Antibody Fv variants against a cytochrome b5 heme-binding domain-containing protein

Target sequence: MADPLASPRPHLQSTKSFDPRTPVALEKPKEDPISYEELQKHDGSDPNHPVWVAVKGTIFDVSRNNAYGQGGNYHVFAGKDPSRALAMSSLKPEDCVPDWSDLEDKHKTVLDEWYTFFSKRYNIVGKVSHEAKL

Starting Fv: VH: QVQLQESGPGLVKPSETLSLTCTVSGFSGVIQLIHWVRQAPGKGLEWLGVIIPGFGTGYNTPFTSRLTISVDTSKNQFSLKLSSVTAADTAVYYCARRYLRALDHWGQGTLVTVSS VL: EIVLTQSPDFQSVTPKEKVTITCRASQSVGKSLHWYQQKPDQSPKLLIKHASTLASGIPSRFSGSGSGTDFTLTINSLEAEDAATYYCQQGSLLTPTFGQGTKLEIK

Modelled complex:
């Protein structure tokens, strides 16, 4: 009998090769609206808060990966929506902003790869909303 | 400028582990995506896997049980280990940098021969 | 998996002629199709990126076209140093695949 409680995997591009070698058990994606101000509190500066990174406005809990923590190679992304930087493969802080709309299609395709990458590894805690007061 | 250089033993005995290093320099302010590709003598290019430091690895399906790709970020050294090798694993092994979905910089390659 | 099929597998060519090599993808790759040149005993070198953009330092006699599933690499006036094997590569997935290669030799 099929498992009626199995969560679908959203946004899968491929079942091959770059998926985690050991599958990650992921929770059902949450759709809670979360303000950018609330997102910014999850930058790794408070050890009692999970570390969050938004990609294309979707907020991922990246706490399991120390690379986003203090001193990590990707700490520059923590508590932000660095979609532009990800599209450009950039680690520059000035690129860690949400707006990628003026970028060429080759950059937008790279951003979609990053979205798929995050969605296969990290729980989705909500979406960035400018109207949310969380 | 981005530079990649493969190194490792040129001869490996069957059933042993092939172990290679790719030393990378010239990356600044850019997320590193390093791929491994091999080419058996007289044959085409075969993708093996990718590593993005701090994010993870990906492997071509035939190699998922035998291949490990890793990185030492303090040395900018990427490693490839392929276990239980046979003569079919004889090839030139390349590391290459991925940027905006293309492999724009390649190492010079290192020939590994699997032979008794 | 995206399979890339190149045509021809091999071509003997005369200098100064126009040479056309094709690559067909089993499903759409958009513009994420790249071409590499590999001379004997050398590593591959990126030639054309994103279907039609010349990589840095590549002579203007090389050009690329196409999108979706059908792509073409053109050498407008072949030179002797262009004798090489040419590979297409799809980059629409993080797991690239290569065409089988097209070997060009000088007559």
């Amino acid at each position: 009998m099929a498992d009626p409680l199995a969560s679908p995997r959203p946004h899968l591009q491929s079942t091959k090769s770059f998926d985690p070698r050991t599958p990650v058990a992921l929770e059902k994606p949450k759709e809670d609206p979360i303000s950018y101000e609330e997102l910014q509190k999850h930058d790794g500066s408070d050890p009692n808060h999970p570390v969050w990174v938004a990609v294309k406005g979707t907020i991922f809990d990246v706490s399991r990966n120390n690379a986003y923590g203090q001193g990590g190679n990707y700490h520059v992304f923590a508590g932000k929506d660095p979609s532009r930087a990800l599209a450009m493969s950039s680690l520059k802080p000035e690129d860690c902003v949400p707006d990628w709309s003026d970028l060429e299609d080759k950059h937008k395709t790279v951003l979609d790869e990053w979205y798929t990458f995050f969605s296969k590894r990290y729980n989705i805690v909500g979406k960035v909303s400018h109207e949310a007061k969380l | 400028q981005v530079q990649l250089q493969e190194s490792g033993p040129g001869l490996v005995k069957p059933s042993e582990t092939l172990s290679l290093t790719c030393t990378v320099s010239g990356f600044s302010g850019v997320i590193q995506l390093i791929h491994w590709v091999r080419q058996a003598p007289g044959k085409g290019l075969e993708w093996l896997g990718v590593i993005i430091p701090g994010f993870g690895t990906g492997y071509n399906t035939p190699f998922t049980s035998r291949l490990t790709i890793s990185v030492d970020t303090s040395k900018n050294q990427f490693s490839l280990k392929l276990s239980s090798v046979t003569a079919a694993d004889t090839a030139v092994y390349y590391c290459a940098r991925r940027y905006l979905r293309a492999l724009d910089h390649w190492g010079q390659g290192t020939l590994v021969t699997v032979s008794s | 998996e995206i399979v890339l099929t190149q045509s021809p597998d091999f071509q003997s060519v005369t200098p100064k002629e126009k040479v056309t090599i094709t690559c067909r993808a089993s499903q759409s790759v958009g513009k994420s199709l790249h071409w590499y040149q590999q001379k004997p005993d050398q590593s591959p070198k990126l030639l054309i990126k994103h279907a039609s953009t010349l990589a840095s330092g590549i002579p203007s006699r090389f050009s690329g076209s196409g999108s979706g599933t059908d792509f073409t690499l053109t050498i407008n006036s072949l030179e002797a140093e262009d004798a090489a094997t040419y590979y297409c590569q799809q980059g629409s997935l993080l797991t690239p695949t290569f065409g089988q290669g097209t070997k060009l030799e000088i007559k």

On this cytochrome b5-like target, heavy CDR-H1 lies along the S89 to L91 loop, CDR-H2 meets the aromatics around Y74, W114 and F117, and CDR-H3 rests on the helix from K106 to E113. The light chain touches target F18 and K106.

Binder residues are labelled heavy or light, and all others are the target's. Numbering is sequential along each chain. Every structure and effect here comes from computational prediction, not measurement. Each mutant is compared with the reference, the best design so far.

1. Replacing L with K at heavy position 100 is predicted to weaken binding greatly. The leucine lies against target K106 and H107, whereas the lysine finds no stable partner, and heavy R101 loses its salt bridge to E113. A positive charge probably sits badly beside K106.

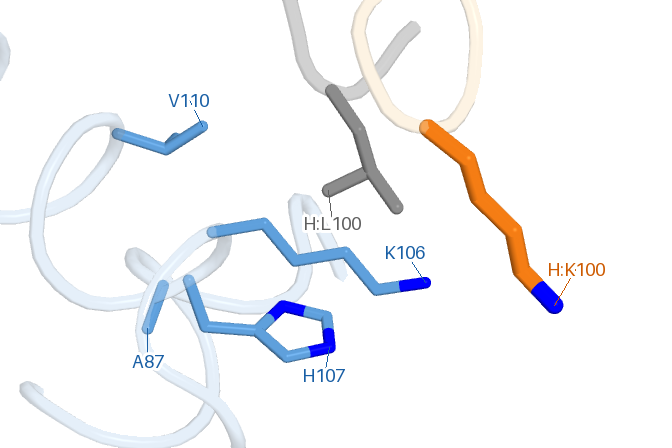
Heavy L to K at position 100, with the old side chain gray, the new one orange, and target A87, K106, H107 and V110 blue. Throughout, dashed lines are the polar contacts of just the one model drawn; the discussion ignores those that don't recur across predictions.

2. With G to L at heavy position 54 and Y to L at heavy position 99, predicted affinity decreases sharply. Heavy L54 keeps the backbone hydrogen bond to target N65 and adds packing against A67, N73 and Y74, while heavy 99 loses only a glancing contact with M88. These changes do not explain the drop.

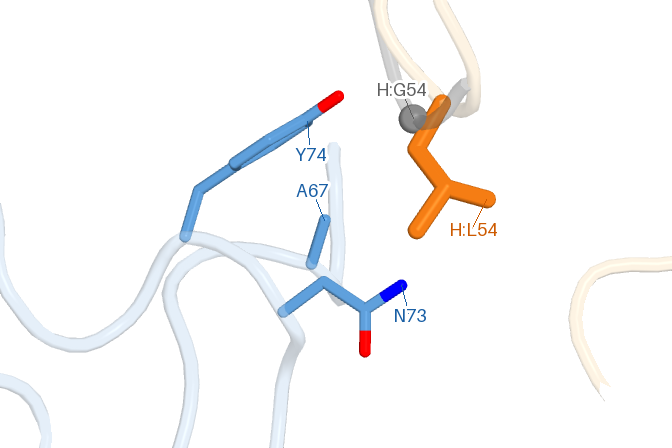
Heavy G to L at position 54, with target A67, N73 and Y74.

3. Changing I to M at heavy position 31 leaves predicted affinity about the same. The pose shifts and methionine trades target F77 for Y74, but it preserves the packing on S89, L91 and W114 and the backbone hydrogen bond to S89. Either hydrophobic shape seems to fit.

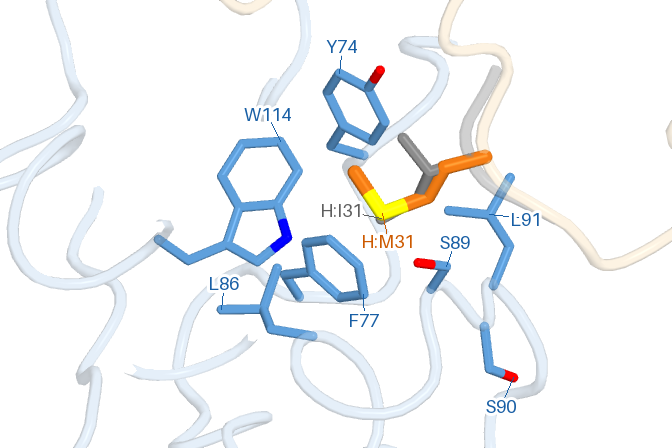
Heavy I to M at position 31, with target Y74, F77, S89, L91 and W114.

4. The pairing of V to Q at heavy position 30 and L to M at heavy position 100 is computed to be neutral. Glutamine only grazes target S89, where valine packs. Methionine gives up K106, keeps H107 and reaches M88 and V110, so gains and losses may cancel.

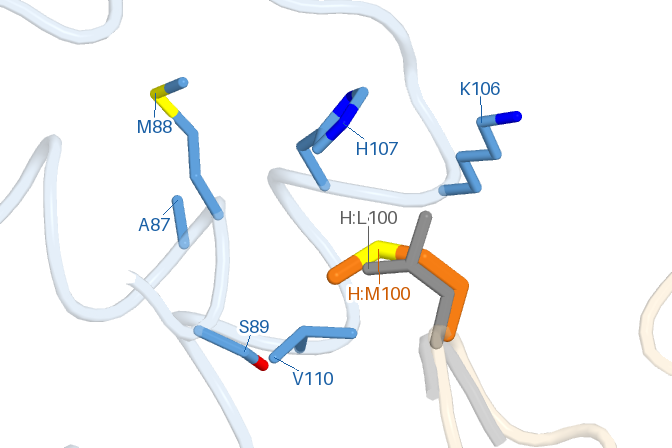
Heavy L to M at position 100, with target M88, K106, H107 and V110.

5. Replacing F with Y at heavy position 55 makes little difference to predicted binding. The ring stays among the target aromatics, exchanging F118 for packing and a hydrogen bond with Y68. As the pose shifts, heavy Y99 settles on S89 and heavy Y59 leaves R21.

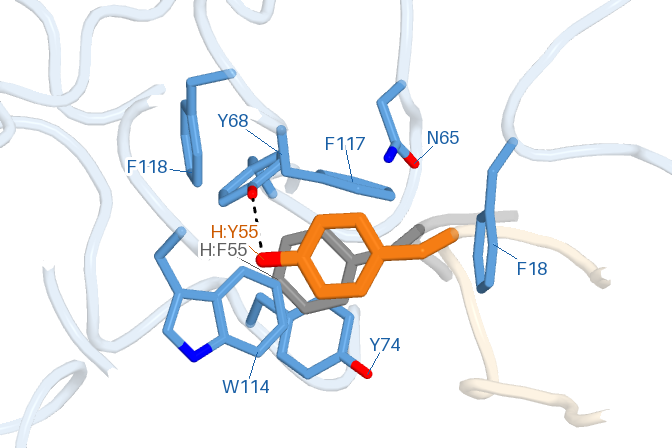
Heavy F to Y at position 55, with target Y68, Y74, W114, F117 and F118.

6. Replacing F with L at heavy position 55 is predicted to strengthen binding. Leucine also exchanges target F118 for Y68 while holding Y74, W114 and F117. Since tyrosine reaches the same residues without benefit, a smaller aliphatic group may simply fit better between the rings. This mutant becomes the reference.

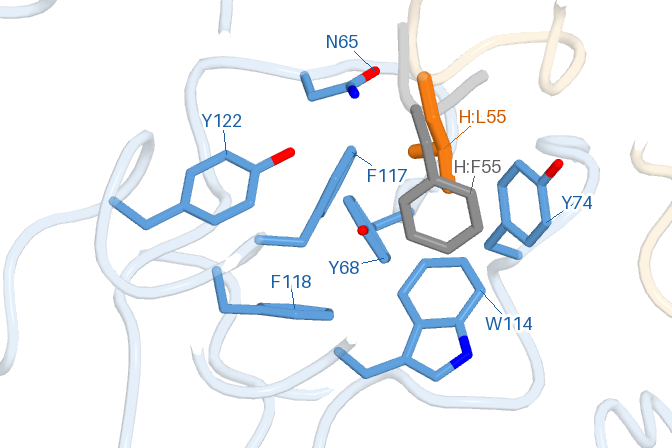
Heavy F to L at position 55, with target Y68, Y74, W114, F117 and F118.

7. With T to E at heavy position 57, predicted affinity holds steady. Threonine brushes target S17 and D19, and glutamate brushes F18, D19 and R121 without forming a salt bridge.

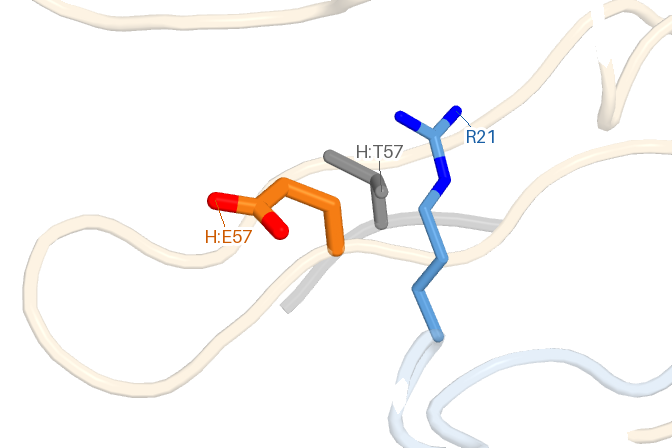
Heavy T to E at position 57, with target R21.

8. The mutant with Y to P at heavy position 99 is a poorer predicted binder. Packing on target S89 gives way to a backbone hydrogen bond, and light T95 gains one to S17. These apparently cannot offset the lost ring or proline's constraint on the loop.

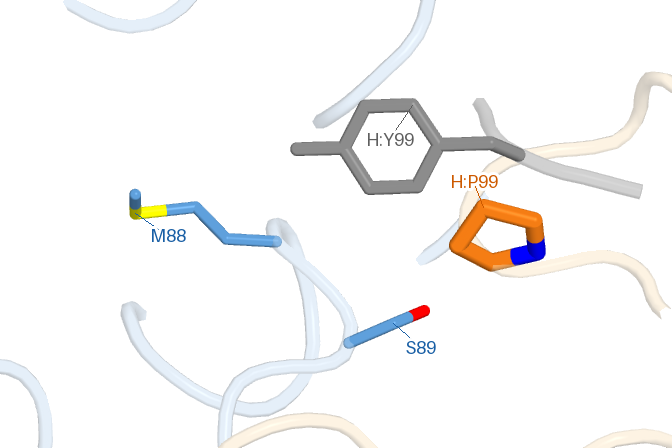
Heavy Y to P at position 99, with target M88 and S89.

9. Together, L to V at heavy position 55 and R to K at heavy position 101 leave predicted binding essentially unchanged. Valine swaps target Y68 for F18 and adds a backbone hydrogen bond to R121. Lysine loses V110 but retains the E113 salt bridge, so both positions keep their basic chemical roles.

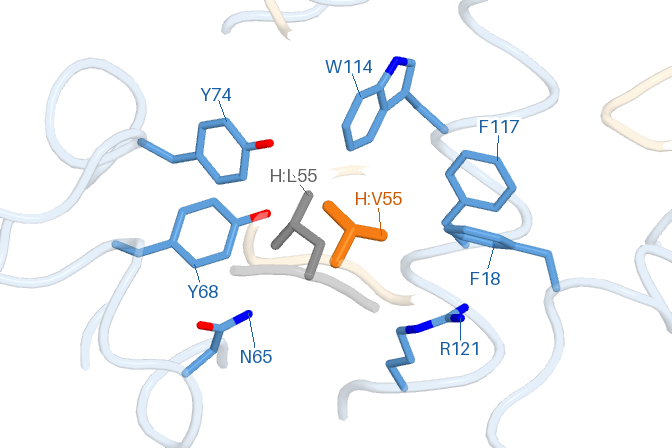
Heavy L to V at position 55, with target F18, Y68, Y74, W114, F117 and R121.

10. Changing L to I at light position 93 is computed to be neutral. Leucine packs against target F18 and E113 and makes a backbone hydrogen bond to the latter, while isoleucine has no lasting contact. Those interactions seem to contribute little.

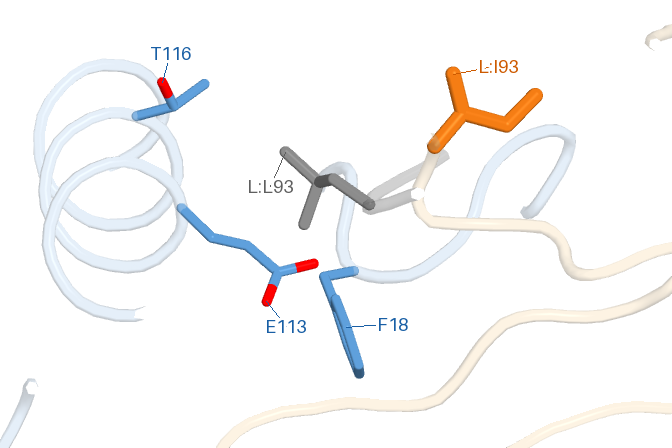
Light L to I at position 93, with target F18, E113 and T116.

11. With L to H at light position 93, predicted affinity again stays level. Histidine only skims target E113, further evidence that the leucine's contacts are dispensable in this reference.

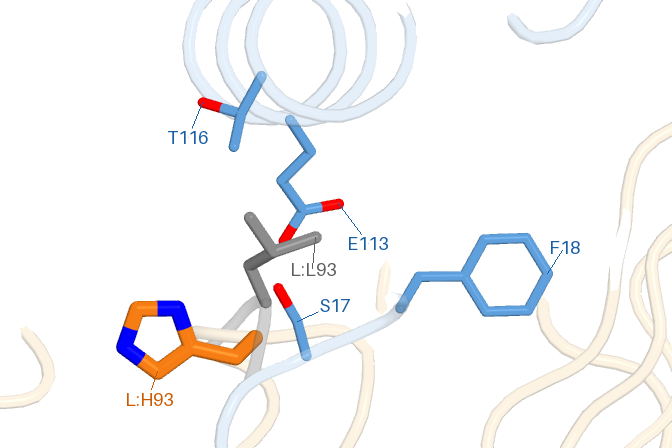
Light L to H at position 93, with target S17, F18, E113 and T116.

12. Combining V to S at heavy position 30 with P to V at heavy position 53 is predicted to diminish binding severely. Heavy 30 remains peripheral, and heavy 53 keeps its backbone hydrogen bond to target Y74. The pose moves, however: heavy V50 and I52 leave F18, and heavy I52 meets F117. Proline may hold CDR-H2 in shape, though neither replacement is tested alone.

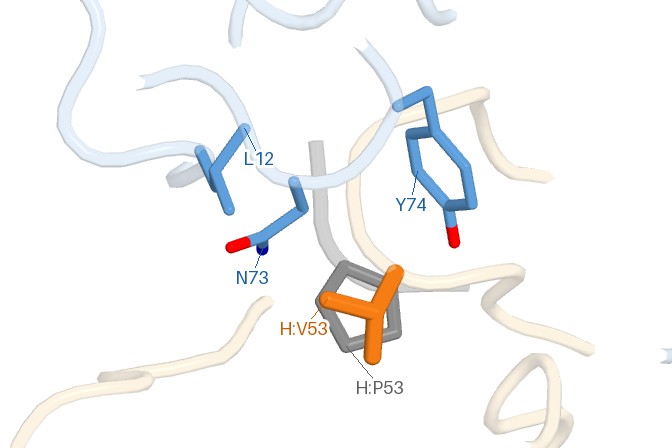
Heavy P to V at position 53, with target L12, N73 and Y74.

13. Replacing Y with L at heavy position 59 has no clear effect on predicted binding. Neither side chain consistently reaches the target in this background. Light L93 loses its hydrogen bond to E113 at no evident cost.

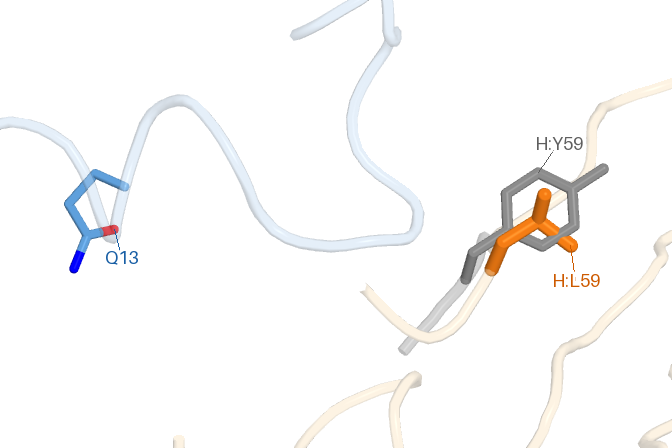
Heavy Y to L at position 59, with target Q13.

14. With G to E at heavy position 56, predicted affinity increases. Where glycine has no stable contact, glutamate lies against target F117 and R121 and forms a salt bridge with R121. This charge pairing likely outweighs the F18 packing that heavy V50 and I52 lose as the pose shifts. The replacement joins heavy L55 in the reference.

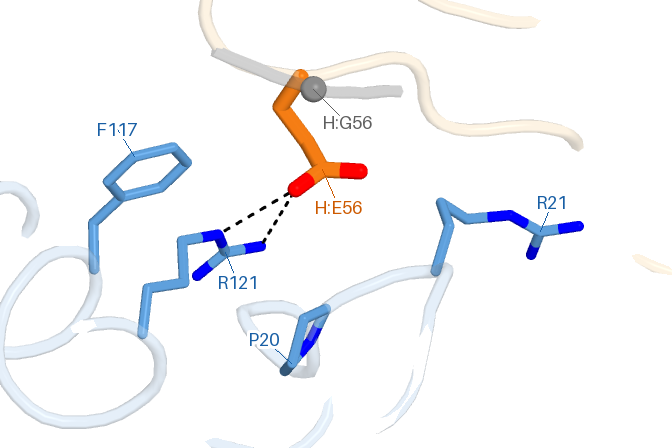
Heavy G to E at position 56, with target P20, R21, F117 and R121.

15. The pairing of R to D at heavy position 98 and P to S at light position 96 is computed to be favorable. Neither new residue holds a target contact, and the salt bridge from heavy 98 to E113 disappears, along with packing by heavy R101. Meanwhile heavy E56 gains R21, heavy L100 gains M88 and light S92 gains F18. The benefit looks indirect and cannot be assigned to either replacement. Both enter the reference.

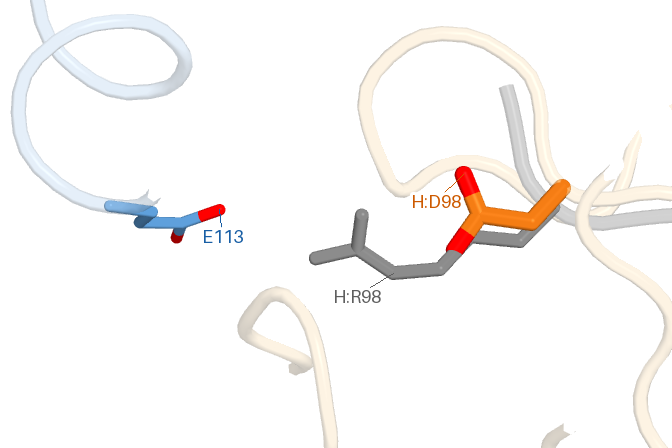
Heavy R to D at position 98, with target E113.

16. The mutant with I to W at heavy position 52 and E to D at heavy position 56 is a poorer predicted binder. Tryptophan contacts target W114 as isoleucine does, while heavy I31 moves from F77 to Y74. Aspartate keeps the R121 salt bridge but loses the packing and hydrogen bond with R21. The shorter acid, the bulkier ring or both could be responsible.

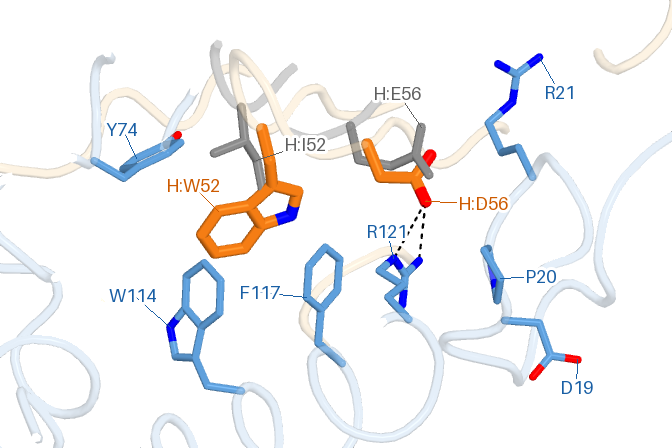
Heavy I to W at position 52 and E to D at position 56, with target R21, Y74, W114, F117 and R121.

17. Changing G to M at heavy position 54 leaves predicted affinity much as it is. The backbone hydrogen bond to target N65 persists, and the side chain adds packing on A67. This tolerance hints that mutant 2 suffers from losing heavy Y99, although leucine's branching or the different background could also matter.

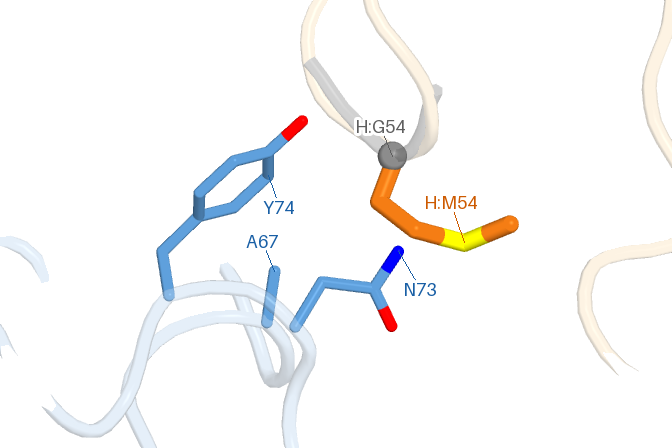
Heavy G to M at position 54, with target A67, N73 and Y74.

The best design is mutant 15, a far better predicted binder than the start. It carries heavy F to L at position 55, G to E at position 56 and R to D at position 98, plus light P to S at position 96.

Final Fv: VH: QVQLQESGPGLVKPSETLSLTCTVSGFSGVIQLIHWVRQAPGKGLEWLGVIIPGLETGYNTPFTSRLTISVDTSKNQFSLKLSSVTAADTAVYYCARDYLRALDHWGQGTLVTVSS VL: EIVLTQSPDFQSVTPKEKVTITCRASQSVGKSLHWYQQKPDQSPKLLIKHASTLASGIPSRFSGSGSGTDFTLTINSLEAEDAATYYCQQGSLLTSTFGQGTKLEIK

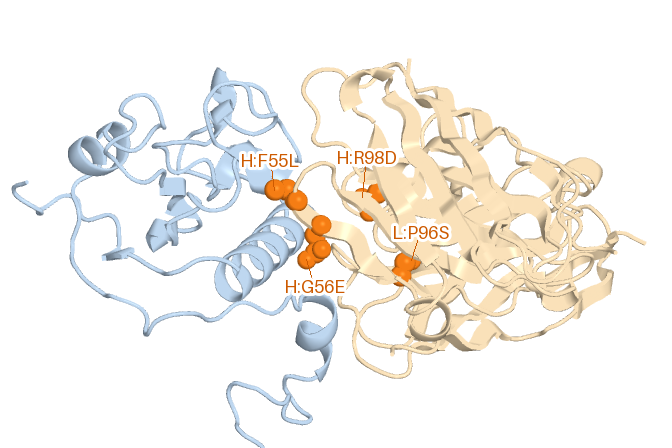
The final complex, with the target pale blue, the binder pale orange and side chains that differ from the start as orange spheres.

For this target, the predictions favor aliphatic side chains against the aromatic patch around Y74 and W114: leucine at heavy 55, isoleucine or methionine at heavy 31, and the retained isoleucine at heavy 52. Beside that patch, they favor glutamate at heavy 56, which pairs with R121 and also reaches R21. Along the target helix, the better designs keep heavy 100 hydrophobic and heavy 101 positively charged opposite E113, and heavy D98 with light S96 is favored as a pair.

Backbone hydrogen bonds from heavy 29, 31, 53 and 54 anchor the modelled interface, while heavy Y99 covers S89 and light CDR-L3 covers F18. Heavy 57, heavy 59 and light 93 tolerate the replacements tried. The predictions argue against lysine at heavy 100, proline at heavy 99, and the heavy combinations L54 with L99, S30 with V53, and W52 with D56.